An antibody against this NADAR domain-containing protein faced a mixed chemical problem. The site placed oily side chains, which gain from being covered, near acidic ones, which give up their water reluctantly unless offered a polar partner.

Target sequence: MGRKVKKFDLDIWNEHKYEIVKKGNFLKFSQNEGFKEFLLSTDNKILVEASPYDTIWGIGMLETDPNTKNPVQWNGENLLGFALMEVRDELGISNKKEQ

Starting antibody Fv: VH: EVQLVQSGAEVKKPGSSVKVSCKASGGFSGPTAISWVRQAPGQGLEWMGAIIPRYGLINYAQKFQGRVTITADESTSTAYMELSSLRSEDTAVYYCARGSLFLSALKYWGQGTLVTVSS VL: NFMLTQPHSVSESPGKTVTISCTRSSGSINSGGFQWYQQRPGSAPTTVIYEDDELASGVPDRFSGSIDSSSNSASLTISGLKTEDEADYYCQSSKTPIRPTIFGGGTKLTVL

Co-folded model of the target and the binder:
């Protein structure tokens, strides 16, 4: 039975989706040394999903827009960028423990 | 349940500064921002600025640029707003507010801190 | 930057329908999500509508939000008006808290 829209809380759905995306990317980047090394090589930079059509997971801007480098100018929430930065942090902790 | 608990009311003289605290009982998570919004007596809501504590991303309303400083301490789950060079028109209730993953929607509000600026 | 313009006050009788407008002065209203807040005297604001037309948890479904691109405005509609709906209502627009968040001037709703 489908959910009634009246009681649906979009924030709760987005939190679940965020965690799923984060876990999926953790698996993707942890299972491929090339991907893992690439992500870790971004160090502590702010990662950006440049998508002109996605203002939730991306910044709502083309990659070539010079304002992509200024978070104050973003047109979207960049949730994918933030999820990847959390994955990068988790992989960095695991990598140090293995060394 | 997220709760935002603010510091108590303050009475200040013109030319001084005030620093209001806002403790988030659930801590700061990922991309969640803390906004500061004020309301002068009988007036509307006025956004002052916001911070994403995890990444140190800050933006101030142009009206307050140079007078407001917003900071956060992740270890104590506390955000701060400091307003300097106070004037009588800065008398207002100051709110902190927080969204969930929708950073623009202010789902959780603190109880408000009355700051009175009088000579 | 842009402004959000609301009527200063509206009034209507119990059981009737009221609509509170919020007009954006420049740029498309579709470029950012729209929120509506209710504030009763002495209380902090509470969310009624977020992302244009999504009803916040615990808010009666007689509240609704809409966007009209042709007039570049958002609307909060309250049907079956009750005396408990008497409050100040604010619209707000911003896609992210890092961009400036703009509030409308507020509308006092009186239920006669």
């Amino acid at each position: 039975m489908g959910r009634k829209v009246k009681k649906f809380d979009l924030d709760i759905w987005n939190e679940h989706k965020y965690e799923i995306v984060k876990k999926g990317n953790f698996l993707k980047f942890s299972q491929n040394e090339g991907f893992k090394e690439f992500l870790l090589s971004t160090d502590n930079k702010i990662l950006v999903e440049a998508s002109p059509y996605d203002t939730i997971w991306g910044i709502g801007m083309l990659e070539t827009d010079p304002n992509t480098k200024n978070p104050v100018q973003w047109n979207g929430e960049n949730l994918l960028g933030f999820a990847l930065m959390e994955v990068r942090d988790e992989l960095g902790i695991s990598n140090k423990k293995e060394q | 349940e997220v709760q935002l608990v603010q510091s108590g009311a303050e009475v200040k003289k013109p030319g001084s500064s005030v620093k209001v605290s806002c403790k988030a009982s659930g801590g700061f998570s990922g991309p969640t921002a803390i906004s500061w919004v004020r309301q002068a007596p009988g007036q509307g809501l006025e956004w002052m600025g916001a911070i994403i504590p995890r990444y140190g991303l800050i933006n101030y309303a142009q009206k307050f640029q140079g007078r407001v400083t917003i900071t956060a301490d992740e270890s104590t789950s506390t955000a701060y707003m400091e307003l300097s060079s106070l004037r009588s028109e800065d008398t207002a209730v100051y709110y902190c507010a927080r969204g969930s993953l929708f950073l623009s929607a202010l789902k959780y509000w603190g109880q408000g801190t009355l700051v009175t600026v009088s000579s | 930057n842009f402004m959000l313009t609301q009527p200063h006050s509206v009034s209507e009788s119990p059981g009737k329908t009221v609509t509170i407008s919020c007009t954006r002065s420049s740029g498309s209203i579709n470029s950012g999500g729209f929120q509506w807040y209710q504030q009763r005297p002495g209380s902090a604001p509470t969310t009624v509508i977020y992302e244009d037309d999504e009803l916040a948890s615990g808010v009666p479904d007689r509240f609704s939000g809409s966007i009209d691109s042709s007039s570049n405005s958002a609307s909060l509609t309250i049907s079956g008006l009750k005396t408990e709906d008497e409050a100040d209502y604010y619209c707000q627009s911003s896609k992210t808290p890092i961009r400036p968040t703009i509030f409308g001037g507020g509308t006092k709703l009186t239920v006669l």

All structures and binding outcomes described here were computed, and none was measured. Antibody residues carry H: or L: for the heavy or light chain, while target residues have no prefix. Numbering runs sequentially along each chain, without an antibody numbering scheme. Each variant was built on and compared with the reference, meaning the best design up to that point.

## Variant 1: H:L57D

Predicted binding dropped sharply with H:L57D. The leucine, in CDR-H2, had rested against P71 and F82. The variant could not be placed reliably on the target, so the explanation is an inference: aspartate would remove a hydrophobic contact and bring a charge against rings unable to compensate it.

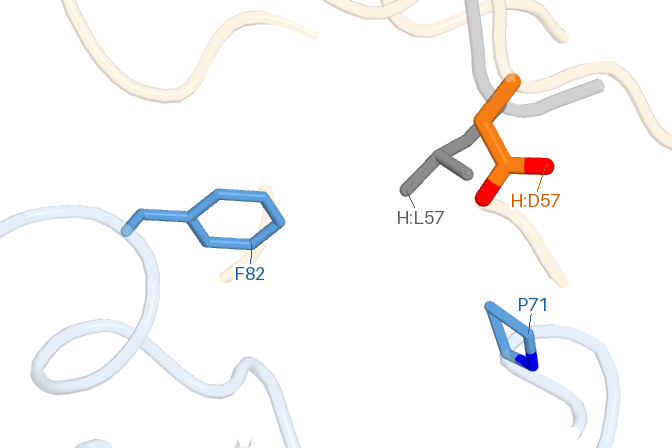
H:L57D laid onto the earlier design's pose beside P71 and F82, with the old side chain gray, the new one orange and target residues blue. Dashes in these pictures mark polar contacts in a single prediction; the discussion ignores those that don't recur across predictions.

## Variant 2: H:R54K/L:R99L

With H:R54K/L:R99L engineered in, the antibody was predicted to be a looser partner. H:R54 in CDR-H2 had formed salt bridges with E86 and D89, while L:R99 in CDR-L3 had hydrogen-bonded to N75 and the W74 backbone. No dependable pose emerged. Lysine keeps the charge but lacks arginine's broad bonding group, and leucine's side chain cannot hydrogen-bond, so either mutation could have been costly.

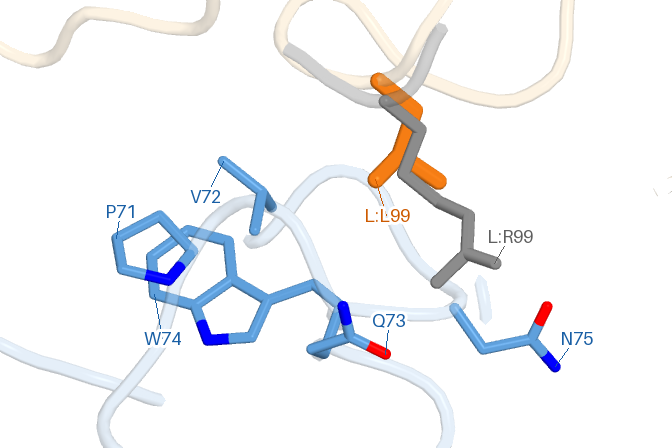
L:R99L beside the target stretch from P71 to N75.

## Variant 3: H:K107H/L:R99M

Modelling suggested that H:K107H/L:R99M loosened binding relative to the reference. H:K107 in CDR-H3 had paired with D9 and D11, a role that a mostly neutral histidine would fill poorly. Methionine approaches the length of L:R99 but lacks its hydrogen-bond donors. The new geometry was uncertain, and the effects could not be separated.

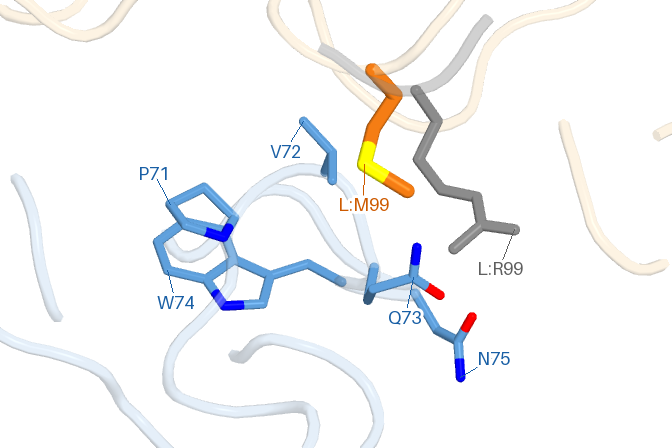
L:R99M with target residues P71, V72, Q73, W74 and N75.

## Variant 4: H:N59Q/L:S57F

Calculations indicated that H:N59Q/L:S57F disfavored complex formation. H:N59 in CDR-H2 had leaned on V72, and L:S57 in CDR-L2 had only grazed D9. The longer glutamine may have fitted less well, or phenylalanine may have been unwelcome near an acid, but there was no trustworthy pose to decide between them.

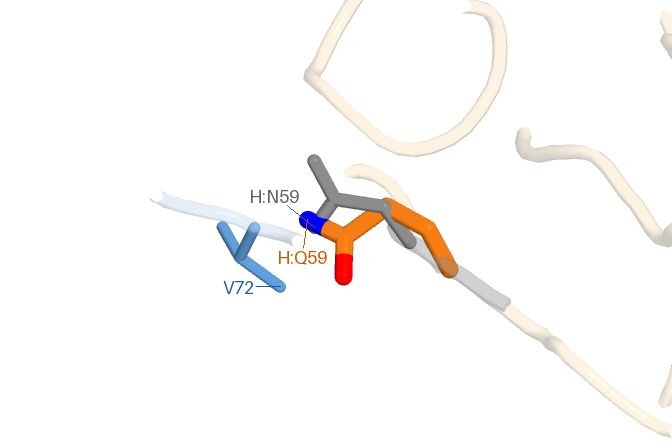
H:N59Q next to target residue V72.

## Variant 5: H:Y55R

The H:Y55R variant, modelled with the target, appeared to be a weaker binder. This CDR-H2 tyrosine had covered I46, F82 and M85, and the arginine's placement remained unresolved. Although E86 and D89 lay nearby, a flexible cation was probably a poor substitute for a ring on that nonpolar patch.

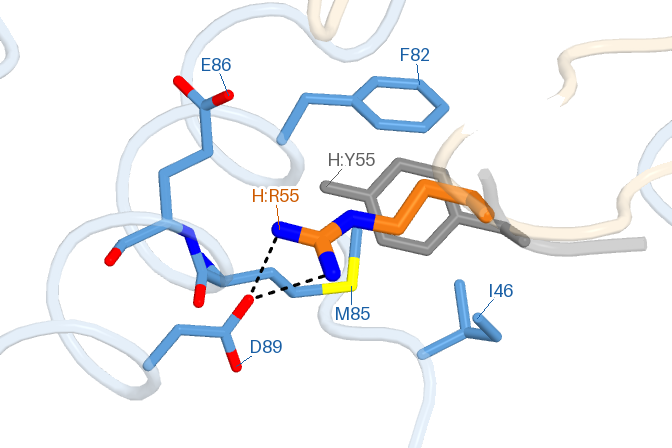
H:Y55R among target residues I46, F82, M85, E86 and D89.

## Variant 6: H:P31W/L:R99Q

Given H:P31W/L:R99Q, computed binding fell. The compact H:P31 in CDR-H1 had sat against F82, where tryptophan might have been too large. Glutamine can donate hydrogen bonds, but has neither the reach nor the charge that L:R99 had brought to W74 and N75. Without a reliable model of the complex, both explanations stayed tentative.

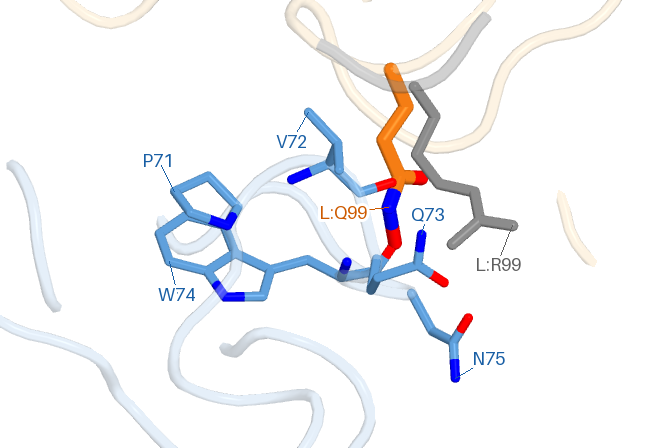
L:R99Q alongside target residues P71 through N75.

## Variant 7: L:Y50T

Introducing L:Y50T left the antibody an essentially unchanged partner in the prediction. This framework tyrosine had touched L10 and hydrogen-bonded to D9 and the L10 backbone. Threonine made no persistent contact, while H:I52 gained one with F82. The tyrosine's bonds may have been worth little, as is common where water can replace them. The starting design remained the reference.

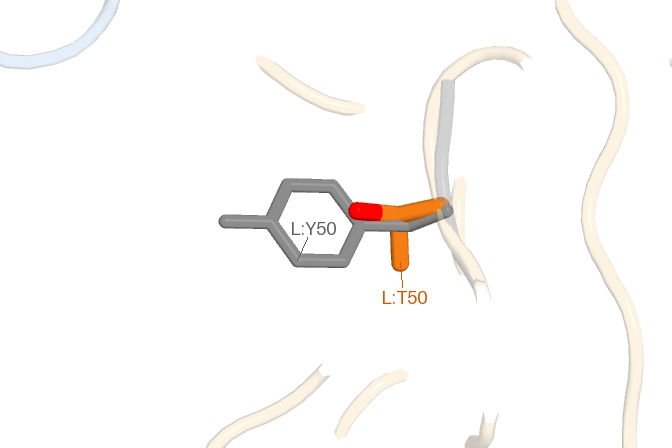
L:Y50T, with the old binder laid onto the new pose and no target residue near enough to draw.

## Variant 8: H:Y55F/H:S104K

The modelled complex suggested that H:Y55F/H:S104K tightened binding greatly, and this variant became the reference. H:F55 kept F82 and M85 and exchanged I46 for E86. In CDR-H3, H:K104 merely brushed E77, as the serine had. Elsewhere H:P31 reached Y18, H:I52 met F82 and the H:F102 backbone bonded to K7, while L:Y50 and L:E54 let go of L10.

Removing the hydroxyl may have made the ring easier to bury, and the added positive charge may have suited the acidic surface. Neither mutation was tested alone, so neither could take the credit.

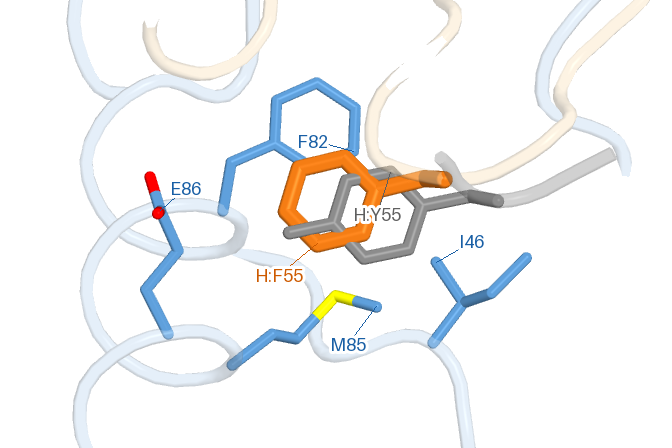
H:Y55F with target residues I46, F82, M85 and E86.

## Variant 9: H:F102N/L:L55W

By calculation, H:F102N/L:L55W was roughly neutral toward complex formation. H:F102 in CDR-H3 had contacted N14, K17, I56, W57 and L79. Asparagine retained only I56, and its backbone bonded to E77 instead of K7. In CDR-L2, L:W55 lay against K4, replacing a backbone bond to K6. CDR-L3 gained contacts with V72 and N75 as CDR-H3 lost others with F8 and D11, so the changes may have balanced.

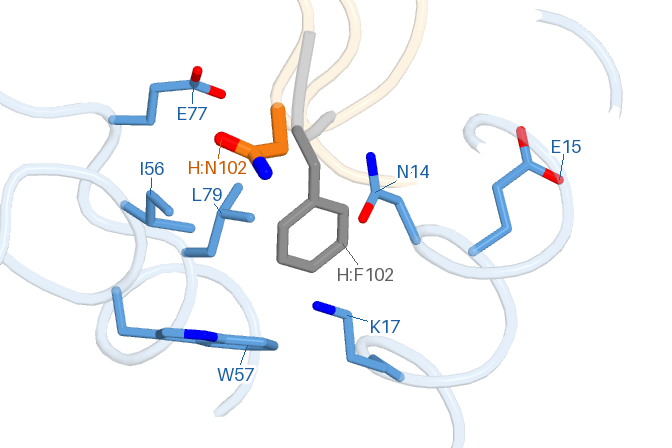
H:F102N amid target residues including N14, K17, I56, W57, E77 and L79.

## Variant 10: H:F102V

Modelled in the complex, the H:F102V variant seemed no different as a binder, and it was not kept. Valine still touched N14 and I56 but gave up K17, W57, L79 and the backbone bond to K7. This single mutation implied that the ring, however well connected, contributed little net benefit.

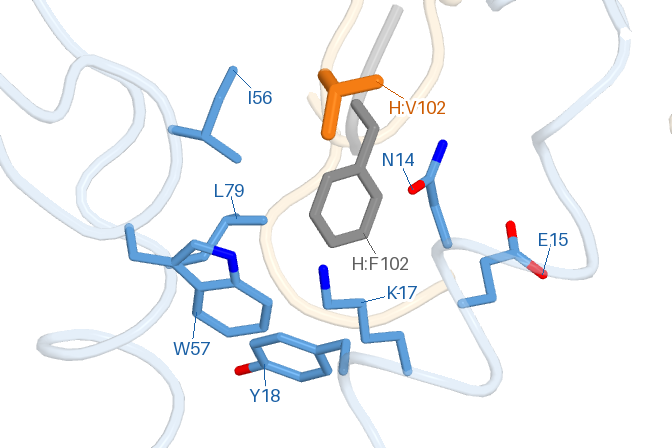
H:F102V near target residues including N14, K17, I56, W57 and L79.

## Variant 11: L:I98L

Predicted binding rose with L:I98L, which was carried forward. The CDR-L3 isoleucine had only skimmed P71 and V72, whereas leucine settled against V72. New hydrogen bonds joined L:K95 to N75 and L:R99 to the Q73 backbone, although L:P97 lost contact with E77. Moving the side chain's branch outward, with no change in size, plausibly let the loop seat better.

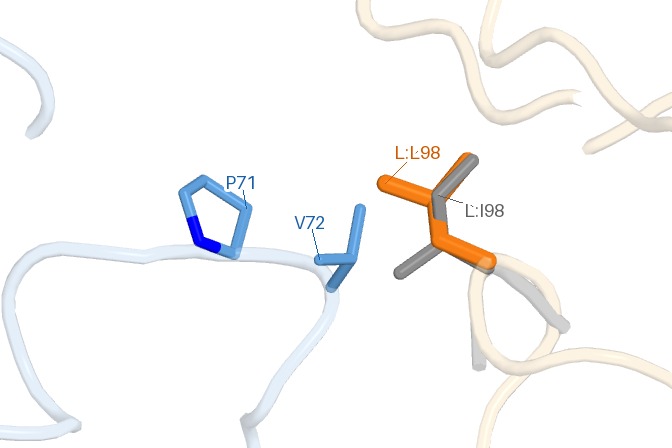
L:I98L beside target residues P71 and V72.

## Variant 12: H:G99R/H:F102G

With H:G99R/H:F102G built into CDR-H3, the antibody was predicted to be a tighter partner and became the reference. H:G99 had made no lasting contact, but arginine formed a salt bridge with E77. H:G102 also bonded to E77, through its backbone, giving up the K7 bond and the ring's packing. H:P31 gained L79, H:L57 met P71 and the H:L101 backbone bonded to N14, while CDR-H3 released F8.

Glycine may have supplied room or flexibility for the loop to engage E77, though the individual contributions were not isolated.

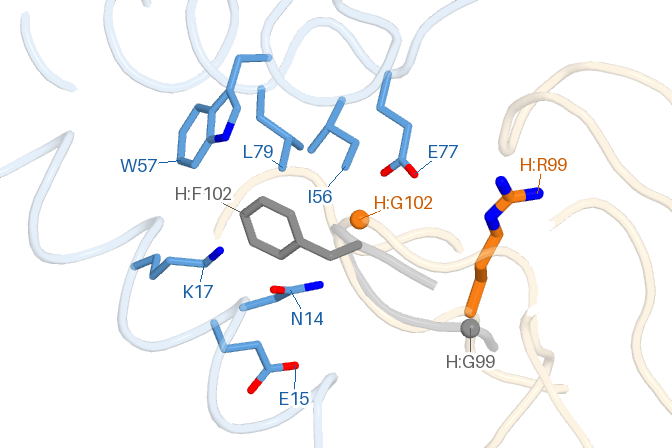
H:G99R/H:F102G with target residues including N14, I56, W57, E77 and L79.

## Variant 13: H:P31Y/H:K107E

The model suggested that H:P31Y/H:K107E loosened binding severely. Proline had fitted against Y18, L79 and F82, whereas tyrosine reached only Y18. H:E107 found a salt bridge with K7 but forfeited those with D9 and D11, and the bond from H:G102 to E77 also disappeared. Reversing a charge beside acids was a likely penalty, possibly compounded by poorer packing in CDR-H1.

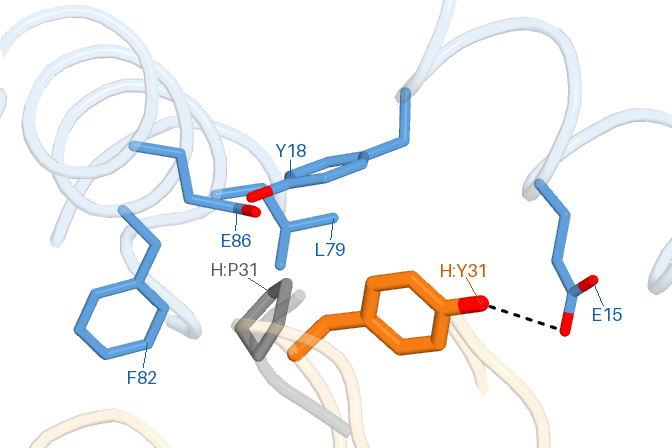
H:P31Y among target residues E15, Y18, L79, F82 and E86.

## Variant 14: H:K107N/L:T96H

Calculations indicated that H:K107N/L:T96H worked against complex formation. H:N107 lost the lysine's salt bridges and found no stable partner, and H:R98 parted from E15. In CDR-L3, threonine had contacted N75 and G76; histidine lay against W74 and G76 and bonded to the G76 backbone. That new bond apparently could not repay the lost charge pairing.

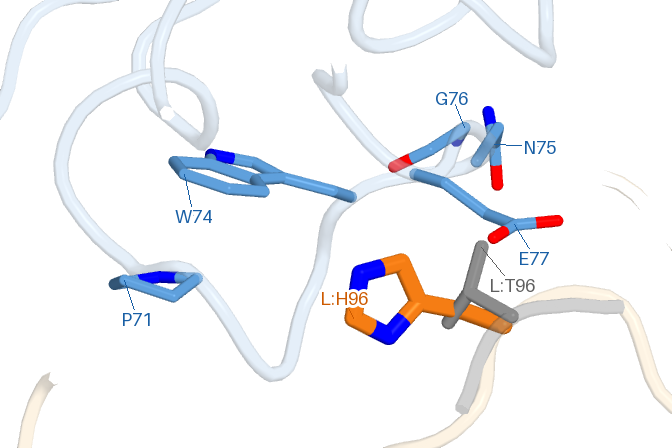
L:T96H beside target residues P71, W74, N75, G76 and E77.

## Variant 15: H:G30W/L:Y50F

The H:G30W/L:Y50F variant looked like a weaker binder when modelled. The CDR-H1 glycine had scarcely reached Y18 and E86, while tryptophan pressed against E15 and Y18. The ring at L:50 shifted from L10 to K7 and F8. Other contacts formed with F8, but H:G102 lost E77 and H:L103 lost L10 and D11. Disturbance of CDR-H3 may have outweighed the added packing.

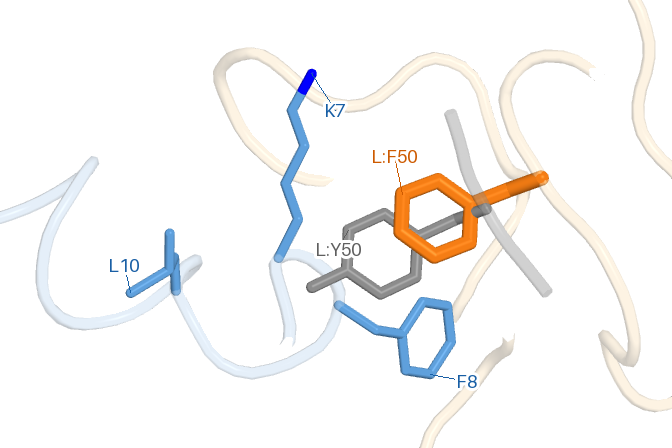
L:Y50F with target residues K7, F8 and L10.

## Variant 16: H:L101Q/H:G102K

Computed binding declined with H:L101Q/H:G102K, so the reference stood. Leucine had lain against E15 and Y18, its backbone bonded to N14, whereas glutamine touched L79. H:K102 formed a salt bridge with D11 in place of the backbone bond to E77, and H:R98 lost its pairing with E15. Even on an acidic surface, a new salt bridge seemingly did not offset the CDR-H3 contacts that were lost.

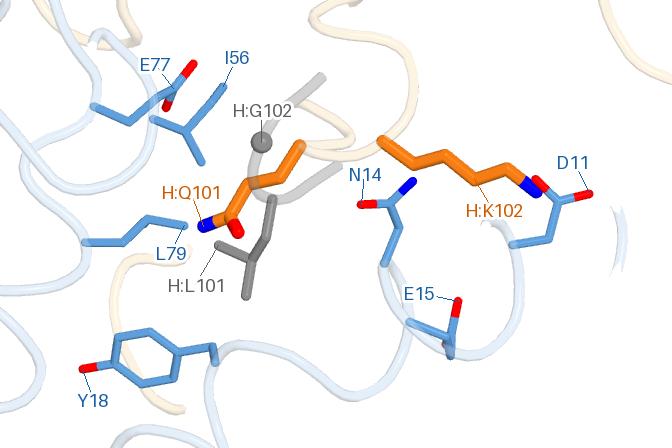
H:L101Q/H:G102K amid target residues including D11, N14, E15, Y18, E77 and L79.

## The final design and what the target favored

The best design was variant 12, which carried H:Y55F/H:G99R/H:F102G/H:S104K/L:I98L. It was predicted to bind far better than the start, and its interface was modelled with confidence.

Final sequence: VH: EVQLVQSGAEVKKPGSSVKVSCKASGGFSGPTAISWVRQAPGQGLEWMGAIIPRFGLINYAQKFQGRVTITADESTSTAYMELSSLRSEDTAVYYCARRSLGLKALKYWGQGTLVTVSS VL: NFMLTQPHSVSESPGKTVTISCTRSSGSINSGGFQWYQQRPGSAPTTVIYEDDELASGVPDRFSGSIDSSSNSASLTISGLKTEDEADYYCQSSKTPLRPTIFGGGTKLTVL

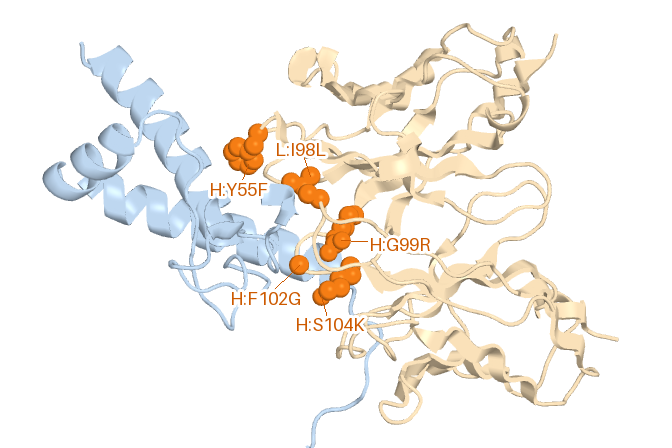
The whole final complex, with the target pale blue, the antibody pale orange and side chains that differ from the start as orange spheres.

The predictions favored nonpolar cover for F82 and its neighbors, supplied by H:P31, H:I52, H:F55 and H:L57. Around that patch they favored positive side chains matched to particular acids: H:R54 with E86 and D89, H:R98 with E15, H:R99 with E77, and H:K107 with D9 and D11. H:K104 added charge near E77, though its own value was unresolved. Along P71 to N75, the preferred design used leucine at L:98 for packing and arginine at L:99 for hydrogen bonds. H:102 needed no large ring, and glycine served well there alongside H:R99.

The clearest thing to avoid was charge at H:55 or H:57. On the less direct evidence of paired mutations, the predictions also discouraged replacing H:K107 or L:R99, placing bulky aromatics at H:30 or H:31, and adding contacts at the expense of those that held CDR-H3 against the target's acids.